The target is an M23/M37 peptidase/aminotransferase, class III, from Robiginitalea, possibly one domain of it: MGWHPWVRVPVNRDFRDIRLVKSRILPILDIPYSPEAYRRIQLGGLGPEAYRGYLEGFFRESGARVAYGGYMENRSLYAAYAHFGTTGQAARTLHLGLDLWAPEGTSVRAPKAGRVHSWGNHKSAGDYGPVILMEHETAGGPIHTLYGHLSPDDLRGLRPGRRVRAGEIIGHLGGESDNGGYWPHLHFKVIHDLQGYSGDYPGVTDAGNRAFFERNCPDPALFLGLP

The starting binder is a 124-residue nanobody: EVQLVESGGGVVQPGRSLRLSCAASGFTFSSYQMHWVRQAPGKGLEWIGNIMPGGLNDYNPSLKSLVTISRDDSTNTLYLQMNSLRAEDTAIYYCARERRGSFSYNPLDAIDSWGKGTLVTVSS

Predicted structure:
Amino acid sequence: MGWHPWVRVPVNRDFRDIRLVKSRILPILDIPYSPEAYRRIQLGGLGPEAYRGYLEGFFRESGARVAYGGYMENRSLYAAYAHFGTTGQAARTLHLGLDLWAPEGTSVRAPKAGRVHSWGNHKSAGDYGPVILMEHETAGGPIHTLYGHLSPDDLRGLRPGRRVRAGEIIGHLGGESDNGGYWPHLHFKVIHDLQGYSGDYPGVTDAGNRAFFERNCPDPALFLGLP
Amino acid sequence: EVQLVESGGGVVQPGRSLRLSCAASGFTFSSYQMHWVRQAPGKGLEWIGNIMPGGLNDYNPSLKSLVTISRDDSTNTLYLQMNSLRAEDTAIYYCARERRGSFSYNPLDAIDSWGKGTLVTVSS
Repeated sequence: MGWHPWVRVPVNRDFRDIRLVKSRILPILDIPYSPEAYRRIQLGGLGPEAYRGYLEGFFRESGARVAYGGYMENRSLYAAYAHFGTTGQAARTLHLGLDLWAPEGTSVRAPKAGRVHSWGNHKSAGDYGPVILMEHETAGGPIHTLYGHLSPDDLRGLRPGRRVRAGEIIGHLGGESDNGGYWPHLHFKVIHDLQGYSGDYPGVTDAGNRAFFERNCPDPALFLGLP
Repeated sequence: EVQLVESGGGVVQPGRSLRLSCAASGFTFSSYQMHWVRQAPGKGLEWIGNIMPGGLNDYNPSLKSLVTISRDDSTNTLYLQMNSLRAEDTAIYYCARERRGSFSYNPLDAIDSWGKGTLVTVSS
């Protein structure tokens, strides 16, 4: 099995110097971590209706409580229509975060201590919905985490710099009417340089920017200790 | 009120270079992704490129060797440098702001503010 009580602990900002240490696993969702409960999946090129059927079947058949995946996955839902006039290809099809699918209302817990950096509510269809960004201190300087598709109530009372303990509930997975129109899930990112973004950060990129975003947004599964 | 005002257009000879500017006001310029777009006479809109907060940018592959986009967040100004201009580069050039929210698969569907444009005519 690829699962055990040891977690990957980043030793630098780019997560490439990760070592396994014996540690308590702090699940980002309020669902106990186990190989049976958490299953990695890929959505690939599934369209907006097909992916819902896939998830429905997956949860019915697998018995999993959480499906997760999607980091650097090509999600080309609109790639065929991403033209401007007769020229110029600017389609953004590479997903920059890790998605964790679980029931609406599932509590989201901070995997590491930090402070609230910023937040927003991006209500357009297909966008983040309610989103929170946290800042964490590391030996290599600050890093940030982004928690998208939350419930609107989770934004009440936030202020910049509010301290958040590891394991503290910071939000809840939003329903389709509030979360940007998605099957309930968490969009989770680790971000080194926010590039001046506040309450926001790109959730997708094009192939030309892949190398930058792989470095700036390392694989969140490594941060969370998920296989 | 969001305002985007392009300048630097005019008549230019083939083979010359030209730098366009876009003055932005009414919003926190440094927090927005910005675009240059052009429209040749009788043609549709053609995306030239973008520039993100922090300066990372990308370009239309057919124009990549001819253009450079930059921004100066201290003066709220977006720039387009164009080199080796040809008659086919004659167009109205627009500065455009992309709305906040980062799950836009087609950047042009995400533009929420446009400048009035500046005309560039490449003619001998």

The target site is mostly loops. It offers charged residues such as Arg92, Asp200 and Asp206, and aromatic ones such as Tyr128, Tyr197 and Phe213. Numbering runs sequentially along each chain, with no antibody scheme. Each design is compared with the parent sequence, meaning the best one so far. All structures and changes in binding are predictions, not measurements.

What does S102G do in the binder's CDR3 loop?

Prediction: it is expected to reduce affinity. Ser102 rests against target Pro202 and shares a backbone hydrogen bond with Gly203. Glycine could keep that bond but may loosen the loop, though the variant has no reliable pose to confirm this.

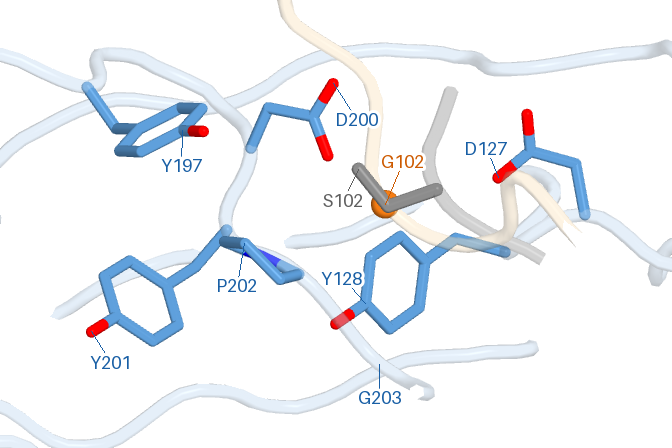
S102G, with the old side chain in gray, the new residue in orange and target residues, including Pro202 and Gly203, in blue. Dashes in these pictures mark polar contacts in a single prediction; the text goes by what most predictions agree on, which may be fewer bonds.

How does histidine fare there, as part of S102H + L108W?

Prediction: the pair is predicted to weaken binding. Both substitutions add bulk, one beside target Pro202 and the other where Leu108 meets target Phe84. Crowding is plausible, but the modelled complex is uncertain and neither change can be singled out.

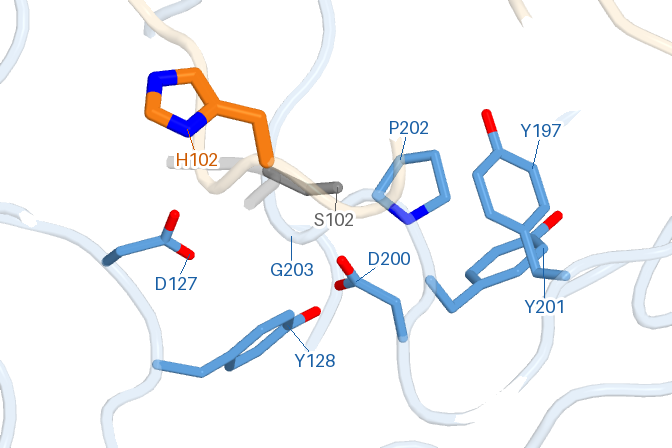
S102H near target Asp200, Pro202 and Gly203.

What about the neighbouring substitution, F103N?

Prediction: modelled affinity falls. Phe103 sits among target Asp127, Tyr128, His187, Gly203 and Val204. Asparagine cannot be placed with confidence, but a small polar amide probably fills this pocket less well than an aromatic ring.

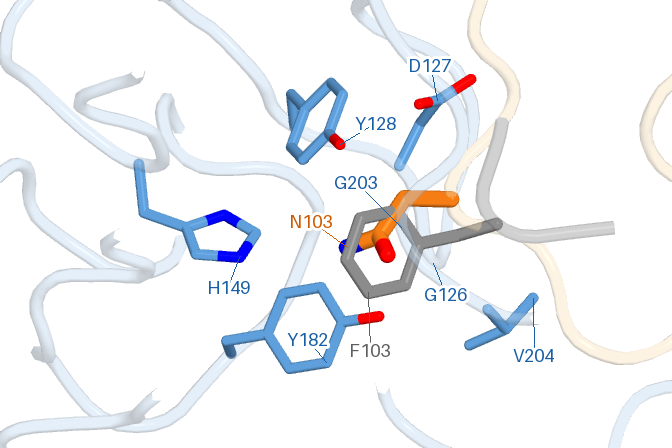
F103N among target Asp127, Tyr128, Gly203 and Val204.

What happens with Q33W + R100Y?

Prediction: computed binding is reduced. Gln33 in CDR1 hydrogen-bonds to target Arg92, while Arg100 in CDR3 forms a salt bridge with target Asp200 and a hydrogen bond to the Ser198 backbone. Tyrosine cannot supply that charge, although with two substitutions and no dependable pose the cause stays open.

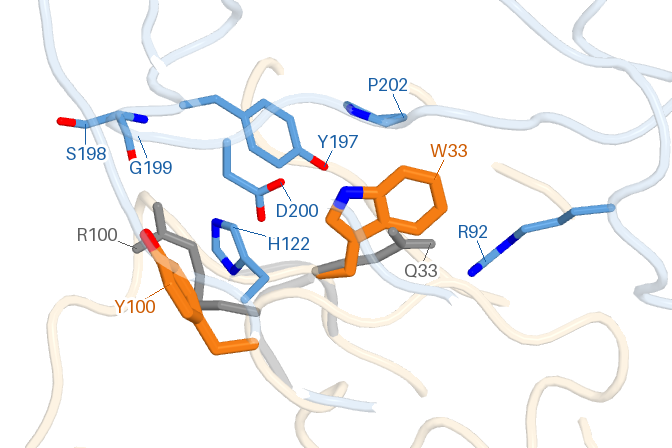
Q33W + R100Y laid onto the parent's pose, with target Arg92, Ser198 and Asp200.

Does N57K, in CDR2, change anything?

Prediction: it is expected to enhance affinity. Both asparagine and lysine only graze target Asn209, so direct contacts do not explain the gain. Elsewhere, binder Trp47 gains a backbone hydrogen bond with target Thr87 and binder Asp109 meets target His83, while binder Tyr105 loses its packing against target Arg92. This design becomes the parent sequence.

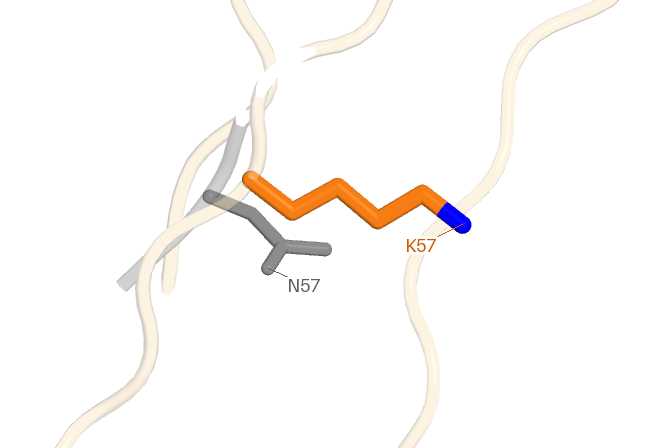
N57K, with no target residue close enough to draw.

How does D58F + N106L compare?

Prediction: the design is predicted to strengthen binding. In CDR2, Asp58 lies near the like-charged target Asp206, whereas Phe58 is neutral and leans on target Asn209. In CDR3, Leu106 keeps asparagine's contact with target Ala82 and exchanges His83 for Gln89 and Ala91. Binder Leu108 also gains contact with Gln89. Less repulsion, better packing or both could be responsible, and both substitutions carry forward.

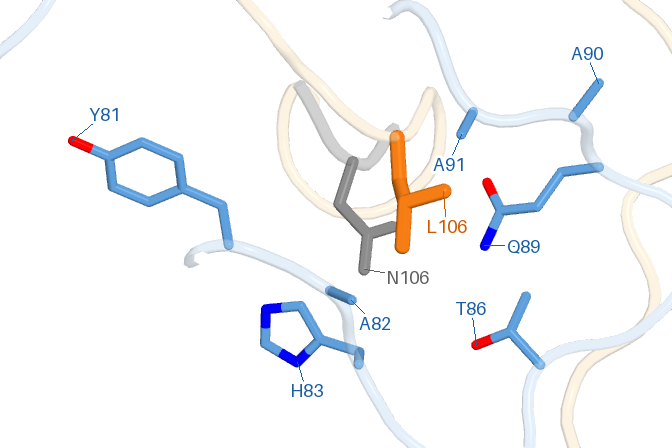
N106L beside target Ala82, His83, Gln89 and Ala91.

What follows from P107T in CDR3?

Prediction: computed affinity falls sharply. Pro107 lies against target Gln89 and Arg92, and threonine trades this for a hydrogen bond to the target's Ala90 backbone. That bond apparently cannot make up for the packing and stiffness of the proline ring.

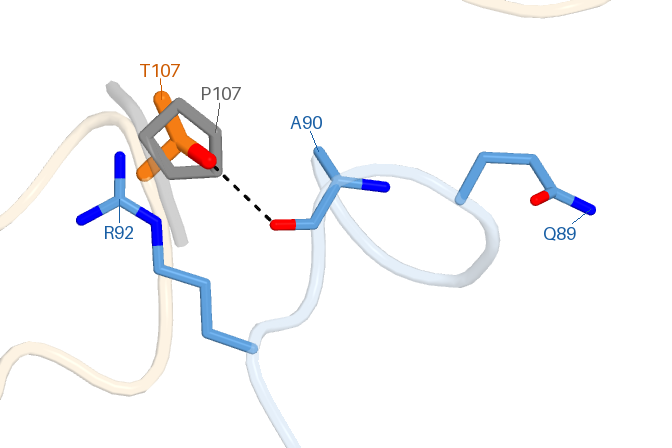
P107T with target Gln89, Ala90 and Arg92.

And E98W, near the start of CDR3?

Prediction: it is expected to reduce affinity greatly. Glu98 forms a salt bridge with target Arg92. The variant yields no trustworthy pose, but replacing the acid with a bulky neutral ring removes the charge pair, a likely reason for the loss.

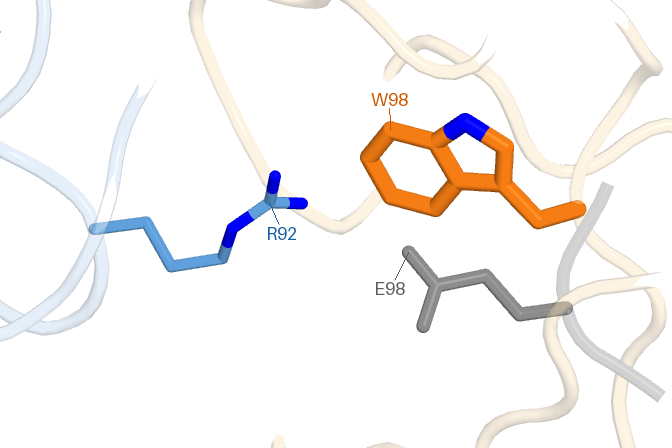
E98W next to target Arg92.

What if one acid is added and another removed, with H35E + D109S?

Prediction: modelled binding is much reduced. His35 in CDR1 only brushes target Arg92, while Asp109 in CDR3 touches and hydrogen-bonds to target His83. Losing that bond could matter, as could an awkwardly placed new charge, but the structure is too uncertain to tell.

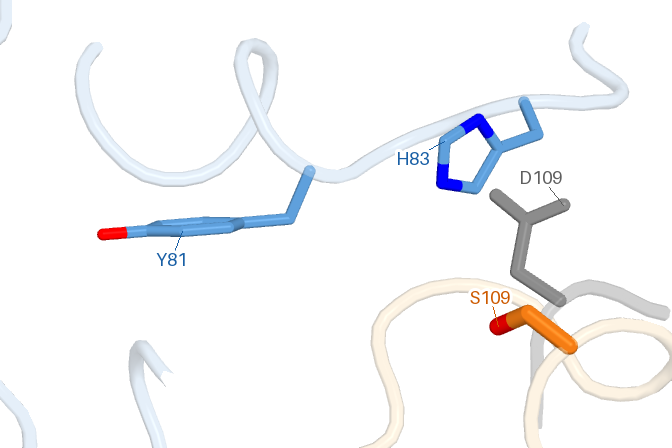
D109S near target Tyr81 and His83.

How does P107V fare?

Prediction: it is predicted to weaken binding, though less than threonine does. Valine touches target Ala90 in place of proline's contacts with Gln89 and Arg92. Polar and nonpolar replacements of similar shape both lose, which suggests that the ring itself matters.

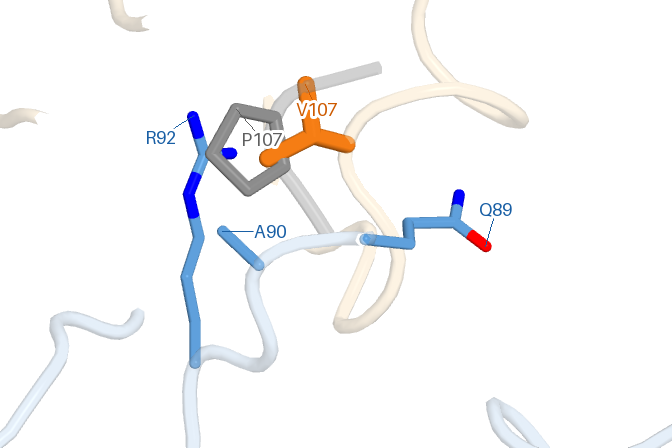
P107V with target Gln89, Ala90 and Arg92.

What does P53M + F103N do?

Prediction: expected affinity falls steeply. In CDR2, Met53 keeps proline's contact with target Tyr197 but not Gly196. Asn103 hydrogen-bonds to target Asp127 and the Gly203 backbone, giving up the ring's broad packing, and binder Arg100 loses its salt bridge to target Asp200. F103N alone is unfavorable in the starting sequence, so it probably contributes here, while the share of P53M is unknown.

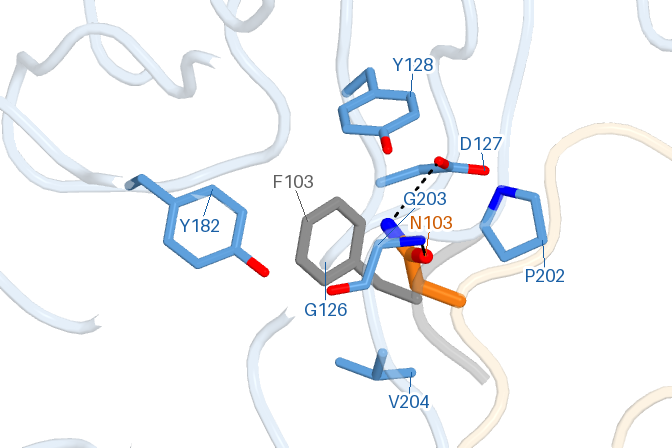
F103N beside target Asp127, Tyr128 and Gly203.

Where does S102L land?

Prediction: it comes out behind. Leucine keeps the backbone bond to target Gly203 but leaves Pro202 for Asp127, Tyr128, Tyr182 and His187. Binder Phe103 meanwhile loses Asp127 and Tyr128, so leucine seems to compete with its neighbour for the pocket. With glycine also behind, serine may simply be the best fit among those tried.

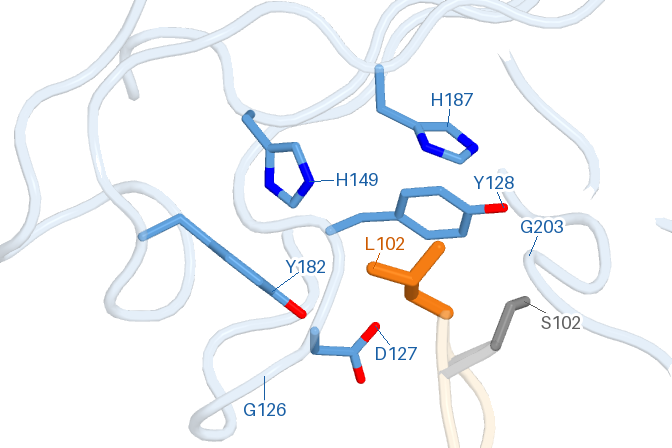
S102L among target Asp127, Tyr128, Tyr182 and His187.

What is the effect of F58S?

Prediction: computed affinity rises sharply. Phenylalanine only rests on target Asn209, whereas serine hydrogen-bonds to both Asp206 and Asn209. Binder Leu56 gains contact with target Asn209 and Phe213, and binder Trp47 with target Ala90, although binder Leu106 lets go of target Ala82 and Gln89. A small neutral hydroxyl appears to suit this polar patch better than a ring or an acid. This design is the new parent sequence.

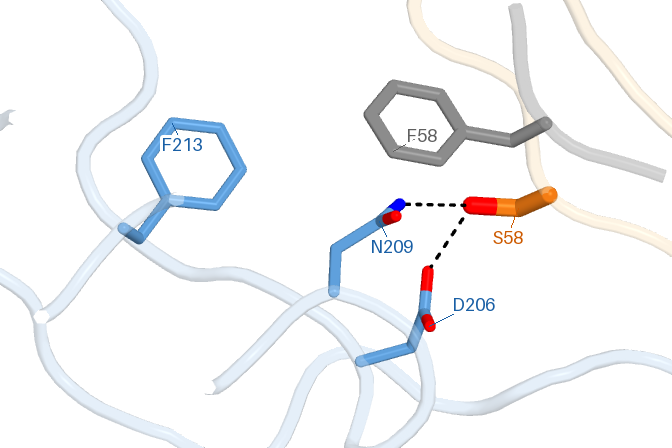
F58S with target Asp206, Asn209 and Phe213.

What about Y59I, one position along?

Prediction: modelled binding is essentially unchanged. Tyr59 makes only glancing contact with target Ala90, and isoleucine finds no lasting partner, consistent with a position at the edge of the interface. The parent sequence keeps tyrosine.

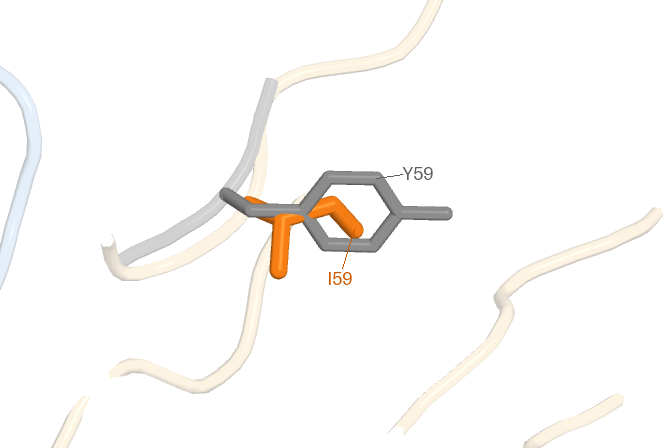
Y59I, with no target residue near enough to be shown.

How does E98D + L106W compare with the parent sequence?

Prediction: the pair is expected to reduce affinity. The shorter Asp98 retains the salt bridge to target Arg92. Trp106 keeps leucine's contact with target Ala91 but swaps Ala79 and Ala80 for Ala82, Thr86 and Gln89. Other contacts come and go, and the bond between binder Trp47 and target Thr87 is among the losses. These mixed changes do not pin the result on either substitution.

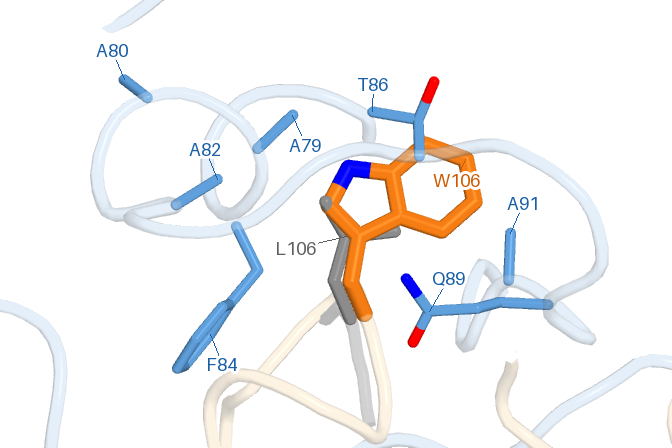
L106W near target Ala79, Ala82, Thr86, Gln89 and Ala91.

The best design overall carries N57K + D58S + N106L relative to the start and comes out far ahead of it in the prediction, with a confidently modelled interface: EVQLVESGGGVVQPGRSLRLSCAASGFTFSSYQMHWVRQAPGKGLEWIGNIMPGGLKSYNPSLKSLVTISRDDSTNTLYLQMNSLRAEDTAIYYCARERRGSFSYLPLDAIDSWGKGTLVTVSS

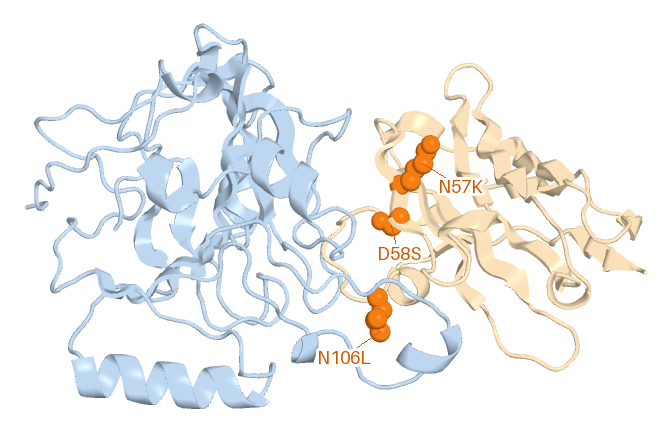
The final complex, with the target in pale blue, the binder in pale orange and side chains that differ from the start as orange spheres.

For this target, the predictions favor a CDR3 that combines charge pairing with close packing. Binder Glu98 supplies an acid for target Arg92, and binder Arg100 a base for target Asp200. Along the same loop, they favor a small serine at 102, an aromatic ring at 103 for the pocket lined by target Tyr128, His187 and Val204, and proline at 107 against target Gln89 and Arg92. Leu106 lies on a patch of target alanines, though its benefit is never tested alone.

In CDR2, the clearest preference is a small hydrogen-bonding side chain at 58, facing target Asp206 and Asn209, with binder Met52 and Leu56 covering the target's nearby aromatic rings. Lysine is favored at 57 for reasons the contacts leave unclear. The predictions argue against an acid at 58, glycine or bulk at 102, a small polar residue at 103, and giving up either the charge at 98 or the proline at 107.